# Nanobody mutants against the bacterial UPF0102 protein OP8BY_2147

Target, UPF0102 protein OP8BY_2147: MEKDKVGSLPFGRWGEDIAAEYLEKKGFRILDRHFQFHHTEIDLVAHDGQYLVFIEVKTRSSGDFGCPEEAITERKKAHLRRAAEGYLYLNQLNNIDCRFDVISILFSDGQPPAIEHLVNAFE

Starting nanobody binder, numbered sequentially along the chain: EVQLVESGGGLVQPGGSLTLSCAASGFTFSSAVLAWYRQAPGKKRELVAGITTSGATGYMDSVKGRFTISRDNAKNSVYLQMNSLRAEDTAVYYCAALVGPDYDETYWGQGTLVTVSS

The predicted pose of the binder on its target:
């Protein structure tokens, strides 16, 4: 299965590090990074109070006035759900409140990185 | 009062090396994400390298393997070691600090000129 390469996003993995520190400053506790389950992955797994939060980190550039951050495709949602189920299974977690968040980091030319946190971005 | 003061720029031949330094004051340095930006004549300022509070680093593709960012929290300083310099690295280099709980406040230095020429 070929992956869609929509542009080259510099600093992609460093974006995960920024997102993790942003979340820690907000009181999240990071549990895992780059969690892999078969051929699916979750960028960050964290606690936010009673919630177990699965986080997708997206980095992008707006130097060419491209489209705004697009909604996560149904295919990507399915992959994230599968990875989350794997996490719950491997850690023997049951009856726990879960949610999916997206953190978008915009690396604009001439400006500092802009961080946007979409809480409960999908179910 | 916040200050970021860059130094270490200068004229160097292609293939040469320079170390840029940025001394910071007026904010909690250890809680800031530090970065180096550069601006070549006629171009927009671009992010070159960054380093988080925990020391995780990122680089633009064209400098990866040649440039190294580091920080020394005891000296309130961030550094950029630039090796294997090329003509296209010629620019004014700016130190930047991202601070605050949302990293939504940014402080900038005045810049230091790096010229790579024969």
């Amino acid at each position: 299965m070929e992956k869609d390469k929509v542009g080259s996003l510099p600093f992609g993995r460093w974006g995960e590090d920024i997102a993790a520190e942003y979340l820690e400053k907000k009181g999240f506790r990071i549990l895992d990074r780059h969690f892999q389950f078969h051929h699916t992955e979750i960028d960050l797994v964290a606690h936010d109070g009673q919630y177990l939060v699965f986080i997708e980190v997206k980095t992008r550039s707006s130097g060419d006035f491209g489209c705004p951050e697009e909604a996560i495709t149904e295919r990507k949602k399915a992959h994230l759900r599968r990875a989350a189920e794997g996490y719950l299974y491997l850690n023997q977690l049951n009856n726990i409140d879960c949610r999916f968040d997206v953190i978008s980091i915009l690396f604009s030319d001439g400006q500092p990185p802009a961080i946007e946190h979409l809480v409960n971005a999908f179910e | 009062e916040v200050q970021l003061v860059e130094s270490g720029g200068g004229l160097v031949q292609p293939g040469g090396s320079l170390t840029l330094s940025c001394a910071a004051s007026g904010f909690t340095f250890s809680s800031a994400v530090l970065a180096w930006y550069r601006q070549a004549p006629g171009k927009k300022r671009e992010l070159v390298a960054g380093i988080t509070t925990s020391g995780a680093t990122g680089y633009m593709d064209s400098v990866k393997g040649r440039f190294t960012i580091s920080r020394d929290n005891a000296k309130n300083s961030v550094y950029l070691q630039m090796n294997s310099l090329r003509a296209e690295d010629t620019a004014v280099y700016y130190c930047a600090a991202l601070v605050g709980p949302d990293y939504d406040e940014t402080y900038w230095g005045q810049g230091t000129l790096v010229t790579v020429s024969s």

Every structure and outcome here comes from computation, not from measurement.

## 1. P101N

Pro101, in the binder's CDR3 loop, only grazes target Tyr22 and Lys25. Is the P101N mutant predicted to be a stronger binder than the starting design?

Prediction: Yes, stronger, and it becomes the running best. Asn101 touches the same residues just as lightly, so its contacts do not explain the gain. Removing the proline ring may let the loop settle differently.

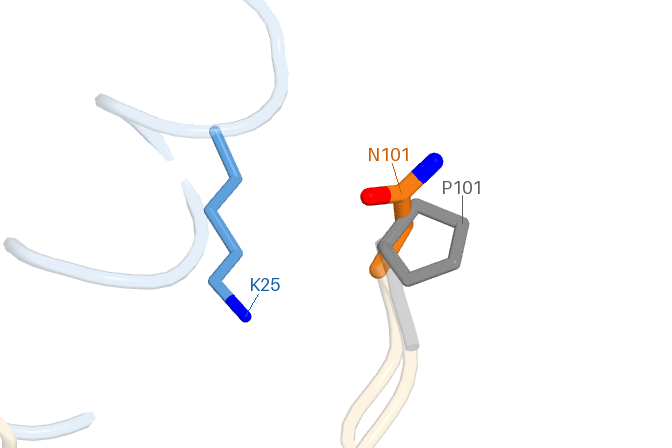
P101N beside target Lys25, with the old side chain in gray, the new one in orange and the target in blue. In every panel, a dashed line is a polar contact in that particular model; the description keeps to bonds found in a majority of the models.

## 2. N101H and Y103R

In CDR3, Asn101 brushes target Tyr22 and Lys25, while Tyr103 hydrogen-bonds to target Glu21 and rests against Lys25 and Ile115. Is N101H with Y103R expected to enhance binding?

Prediction: No, it greatly reduces binding. The mutant cannot be placed on the target with confidence. Arginine removes an aromatic ring and brings positive charge near target Lys25, which may be costly, but the two replacements cannot be judged separately.

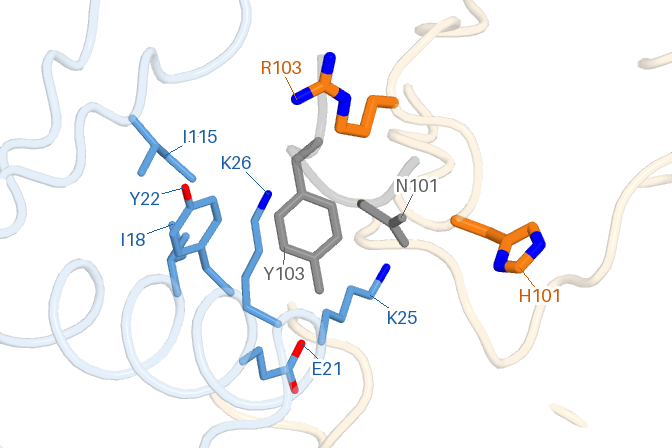
Y103R and N101H laid onto the earlier design's pose, near target Glu21, Tyr22, Lys25 and Ile115.

## 3. S31F

Ser31 of the binder's CDR1 makes only marginal contact with target Lys25. Good or bad for predicted binding: S31F?

Prediction: Very bad. No reliable bound arrangement emerges. So light an original contact does not account for the loss, though a large hydrophobic ring with little to lie against might disturb the loop.

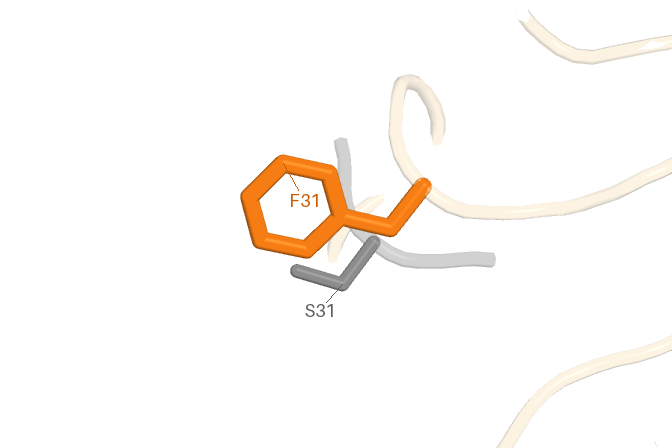
S31F on the binder, with no target residue close enough to be drawn.

## 4. A56T

Ala56, in CDR2, hydrogen-bonds through its backbone to target Trp14 and sits against Asp17. Is the A56T mutant modelled as a stronger binder than the running best?

Prediction: No, far weaker. Thr56 stays against target Asp17 and hydrogen-bonds to it, but the backbone bond to Trp14 is gone. Binder Thr52 also gains a bond to Asp17, and binder Arg45 and Leu47 gain packing with target Gly110 and Trp14, respectively. The branched side chain may push the loop out of a close fit that these added contacts cannot replace.

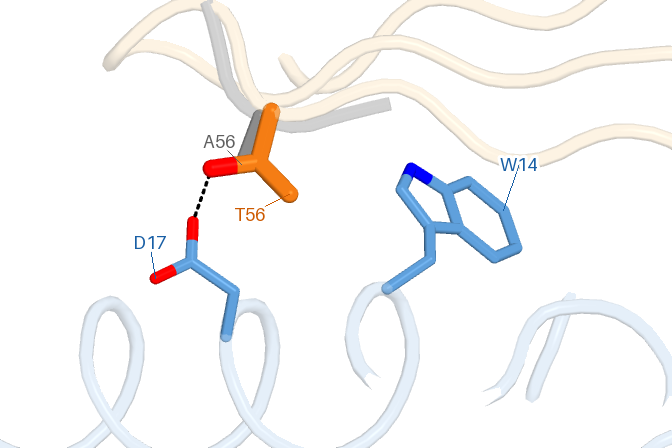
A56T with target Trp14 and Asp17.

## 5. D102E

Asp102 of CDR3 lies against target Tyr22 and forms a salt bridge with Lys26. Does D102E enhance computed binding to the target?

Prediction: No, it sharply reduces binding. Glu102 keeps the Tyr22 contact but loses the salt bridge. Since the charge is unchanged, the likely cause is geometry: an extra methylene group carries the carboxylate out of position for target Lys26.

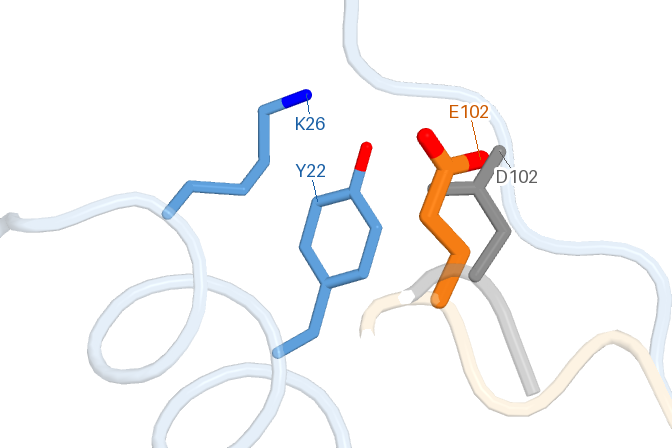
D102E with target Tyr22 and Lys26.

## 6. G100R and Y103F

The backbone of binder Gly100 hydrogen-bonds to target Lys25. Further along CDR3, Tyr103 bonds to target Glu21 and leans on Lys25 and Ile115. Good or bad for modelled binding: G100R together with Y103F?

Prediction: Bad, by a wide margin. The mutant has no dependable placement on the target. Phenylalanine lacks the hydroxyl that bonds to Glu21, and arginine adds bulk and like charge near Lys25. Either replacement, or both, could be responsible.

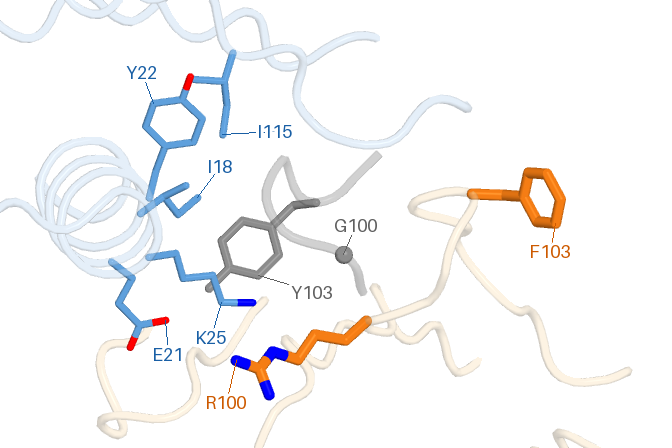
Y103F and G100R laid onto the earlier design's pose, near target Ile18, Glu21, Tyr22, Lys25 and Ile115.

## 7. Y59N

Tyr59, in CDR2, only just reaches target Phe11. Is the Y59N mutant expected to bind more strongly than the running best?

Prediction: No, much more weakly. The complex is too uncertain for its contacts to be read, and the faint touch on Phe11 hardly explains why. The tyrosine ring may matter mainly as a support for the binder's own structure.

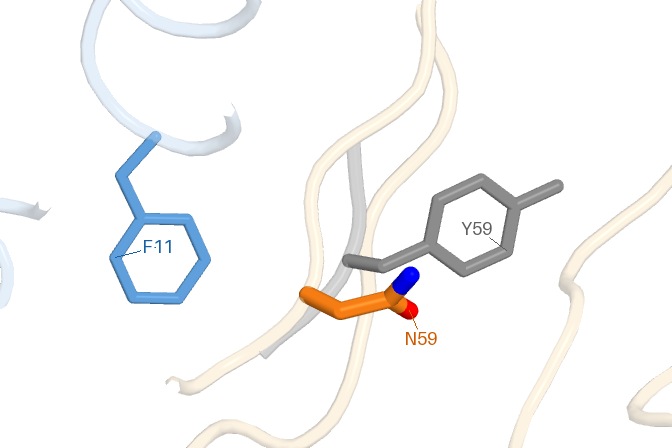
Y59N next to target Phe11.

## 8. Y103W

Binder Tyr103 hydrogen-bonds to target Glu21 and lies against Lys25 and Ile115. Is Y103W predicted to enhance binding?

Prediction: Yes, it enhances binding, and it joins P101N in the running best. Trp103 gives up the hydrogen bond and the Ile115 contact, and spreads over Ile18, Glu21, Tyr22 and Lys25 of the target helix. Elsewhere, binder Tyr37 gains packing with target Gln111, while binder Thr53 loses packing with Glu21. The larger ring probably covers the helix better, including the nonpolar stems of its charged side chains.

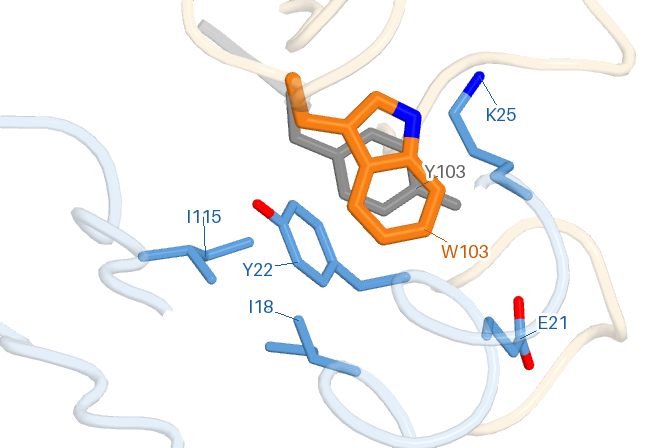
Y103W among target Ile18, Glu21, Tyr22, Lys25 and Ile115.

## 9. G50F

Gly50 of CDR2 has only a glancing contact with target Trp14. Good or bad for computed binding: G50F?

Prediction: Very bad. No convincing complex is found. A light contact need not mean spare room: glycine may be what lets target Trp14 come close, and a phenyl ring would crowd it.

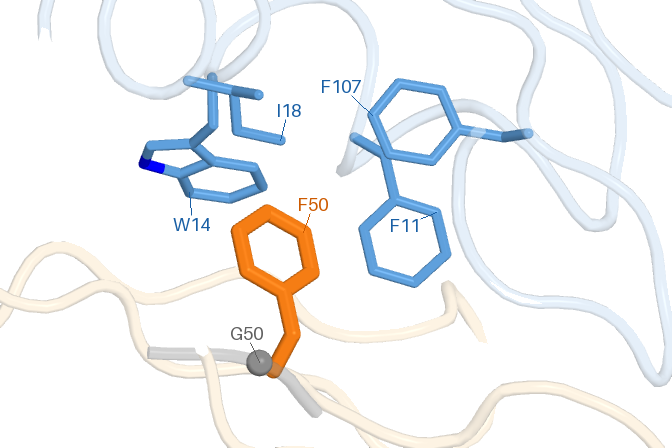
G50F with target Phe11, Trp14, Ile18 and Phe107.

## 10. V33Y

Val33, in CDR1, makes a nonpolar contact with target Trp14. Is the V33Y mutant predicted to be a stronger binder than the running best?

Prediction: No, far weaker. The binder's position on the target becomes uncertain. Compact valine seems well sized for Trp14, whereas tyrosine is probably too long and brings a hydroxyl that needs a polar partner.

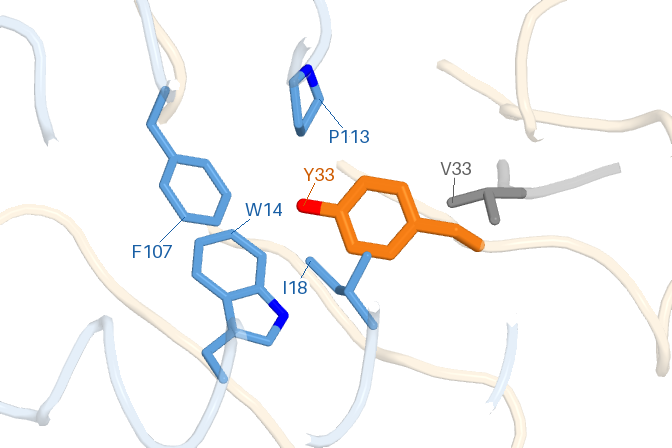
V33Y with target Trp14, Ile18, Phe107 and Pro113.

## 11. T52F

Thr52 of CDR2 nestles among target Trp14, Asp17, Ile18 and Glu21, and hydrogen-bonds to Glu21. Does T52F enhance modelled binding?

Prediction: No, it greatly reduces binding. The mutant yields no trustworthy bound structure. Phenylalanine cannot supply threonine's hydrogen bond, and its ring is likely too bulky for such a closely surrounded spot.

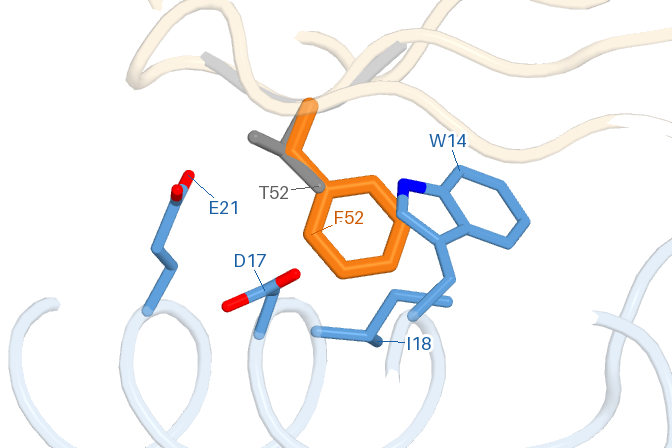
T52F laid onto the earlier design's pose, with target Trp14, Asp17, Ile18 and Glu21.

## 12. W103H

Binder Trp103 covers target Ile18, Glu21, Tyr22 and Lys25. Good or bad for expected binding: W103H?

Prediction: Bad, and markedly so. The binder no longer docks in a well-defined way. Histidine is aromatic, but it is smaller and more polar than either tryptophan or tyrosine, which suggests that this part of the helix needs a broad, largely nonpolar face.

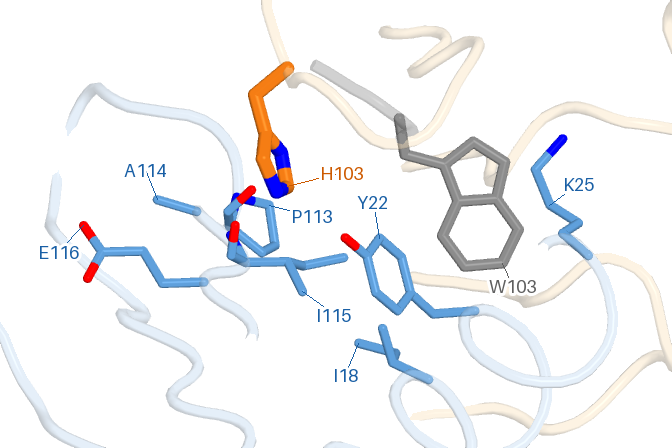
W103H laid onto the earlier design's pose, near target Ile18, Tyr22, Lys25 and Ile115.

## 13. G50V

Binder Gly50 skims target Trp14, and valine is a smaller addition than the phenylalanine tried here earlier. Is the G50V mutant computed to bind more strongly than the running best?

Prediction: No, far more weakly. Again there is no credible placement. The matching results for valine and phenylalanine suggest that there is very little space here, or that the backbone relies on glycine's flexibility.

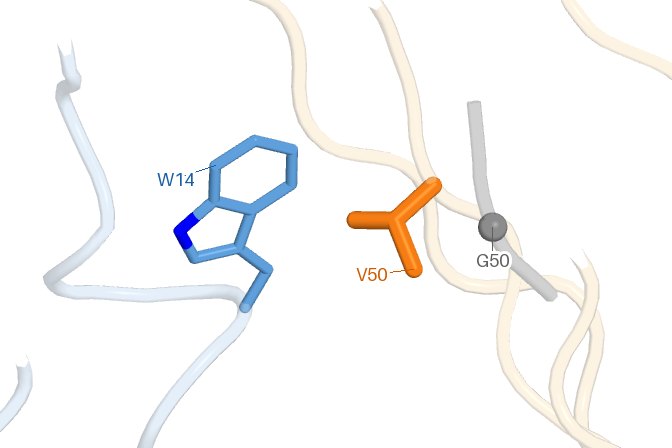
G50V beside target Trp14.

## 14. S54N and G58A

In CDR2, Ser54 hydrogen-bonds to target Glu21 through both backbone and side chain, and Gly58 lightly touches target Phe11 and Trp14. Is S54N with G58A expected to enhance binding?

Prediction: No, binding is essentially unaltered, and neither replacement is kept. Asn54 retains the bonds and adds packing against Glu21, while Ala58 settles against Phe11 and Trp14. Binder Tyr37 and Arg45 gain contacts with target Gly110, as does binder Trp108 with Pro112. However, binder Met60 loses its packing with Phe11, and Asp102 with Tyr22. These shifts may cancel, and neither replacement's own effect is isolated.

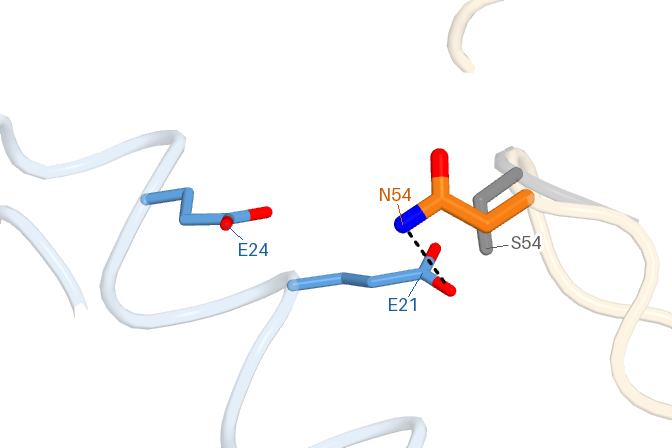
S54N with target Glu21 and Glu24.

## 15. I51V

Ile51 of CDR2 scarcely contacts target Trp14. Good or bad for predicted binding: I51V?

Prediction: Neither good nor bad, so the running best keeps isoleucine. Val51 has the same faint contact. This side chain probably faces mostly into the binder, where a slightly smaller branched residue serves about as well.

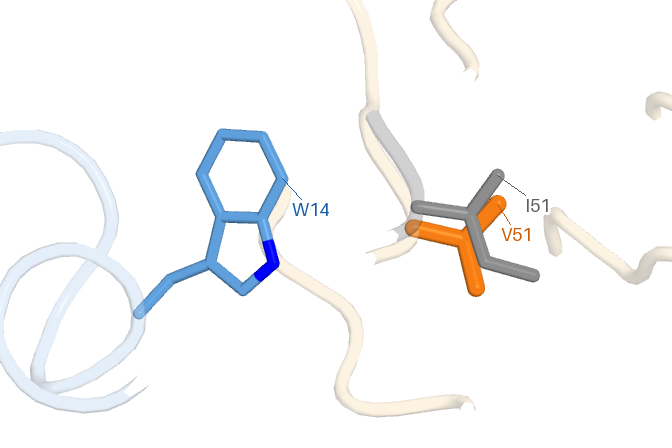
I51V near target Trp14.

## 16. S54K and N101P

Binder Ser54 makes backbone and side-chain hydrogen bonds to target Glu21, while binder Asn101 grazes target Lys25. Is the mutant combining S54K with N101P, which restores the starting proline, modelled as a stronger binder than the running best?

Prediction: Yes, stronger, and both replacements are carried forward. Lys54 trades the hydrogen bonds for packing against Glu21 and a salt bridge with target Glu24. Pro101 still only grazes Lys25, and binder Asp102 loses its packing with target Tyr22. The salt bridge is a plausible source of the gain, especially as asparagine earlier outranked proline at 101, but S54K is not tested alone.

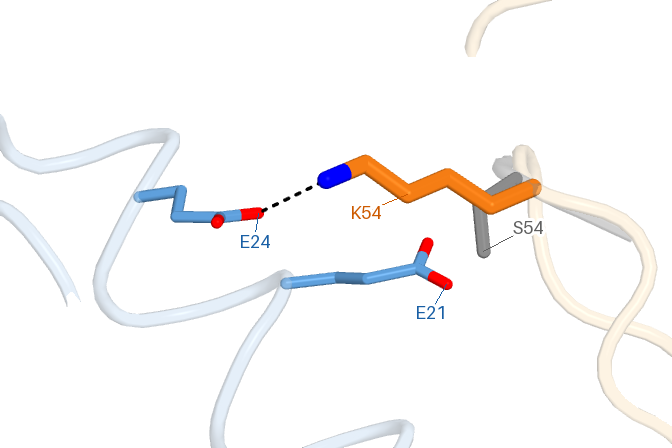
S54K with target Glu21 and Glu24.

## 17. T57Q

Thr57, in CDR2, is at the edge of contact with target Trp14. Does T57Q enhance computed binding?

Prediction: No, binding is about the same, and threonine stays. Gln57 engages Trp14 no more closely. The side chain likely points toward solvent, where exchanging one neutral polar group for another matters little.

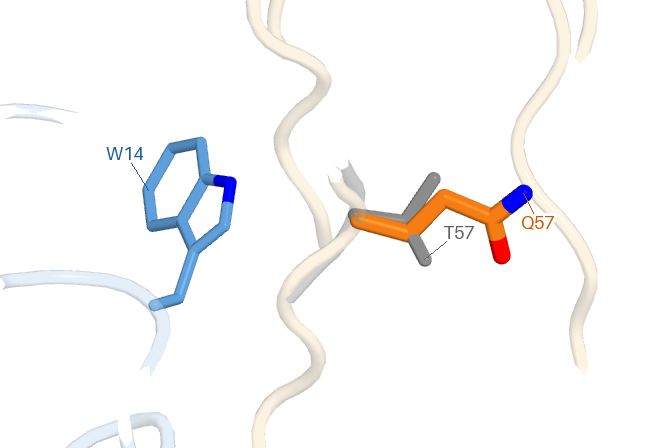
T57Q near target Trp14.

## 18. I51F

Binder Ile51 still makes only slight contact with target Trp14. Good or bad for modelled binding: I51F?

Prediction: Bad, and the running best stands. Phe51 touches Trp14 just as lightly, so the contacts offer no explanation. With valine tolerated here, the larger ring may be straining the binder's internal packing beneath CDR2.

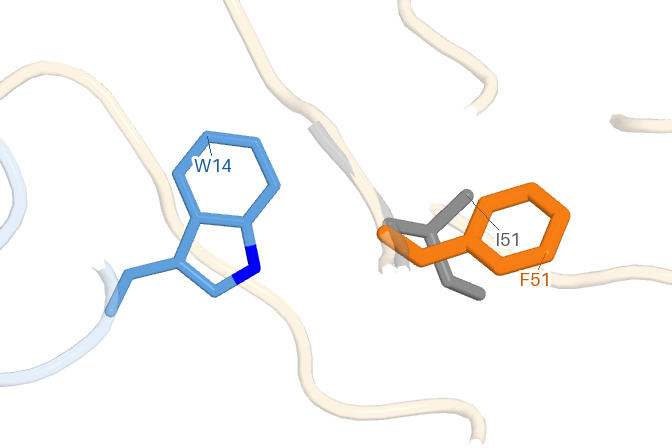
I51F near target Trp14.

## Which design ranks highest?

The best design overall is mutant 16: EVQLVESGGGLVQPGGSLTLSCAASGFTFSSAVLAWYRQAPGKKRELVAGITTKGATGYMDSVKGRFTISRDNAKNSVYLQMNSLRAEDTAVYYCAALVGPDWDETYWGQGTLVTVSS

It differs from the start by S54K and Y103W, with position 101 back to proline. Its predicted binding is far better than that of the starting design, and its modelled interface is moderately confident.

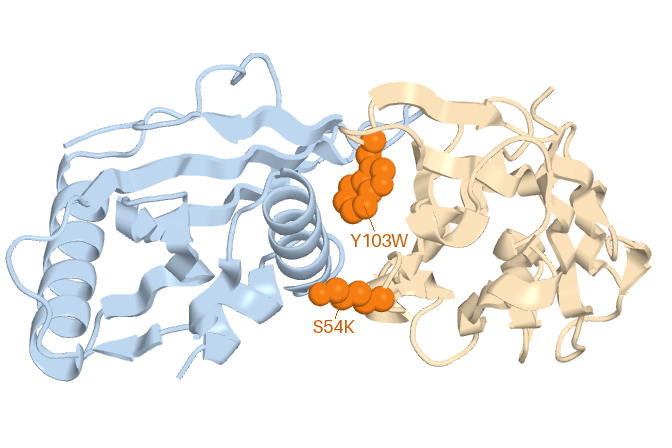
The whole final complex, with the target in pale blue, the binder in pale orange and the S54K and Y103W side chains as orange spheres.

## What does this target want from a binder?

The predictions favor a broad aromatic ring over target Ile18, Glu21, Tyr22 and Lys25, best supplied among the residues tried by binder Trp103. They also favor complementary charges of suitable reach: long Lys54 for target Glu24, and short Asp102 for target Lys26. The small hydroxyl-bearing binder residues Thr52 and Thr53 hydrogen-bond to target Glu21, and the backbone of binder Gly100 bonds to target Lys25.

Around target Trp14, the favored binder residues are small: Val33, Gly50 and Ala56. Hydrophobic binder residues cover the neighboring surface, with Leu47 on Phe11 and Phe107, Met60 on Phe11, and Leu98 on Pro112 and Pro113. Framework Tyr37 and Arg45 hydrogen-bond to the target's loop backbone at Gln111 and Gly110. These hydrophobic and framework contacts appear in the model but are not tested by replacement.

The predictions argue against added bulk at binder positions 31, 33, 50, 51, 52 and 56, a longer acid at 102, histidine at 103 and asparagine in place of Tyr59. They favor preserving a close fit over simply adding contacts, even at positions that hardly touch the target.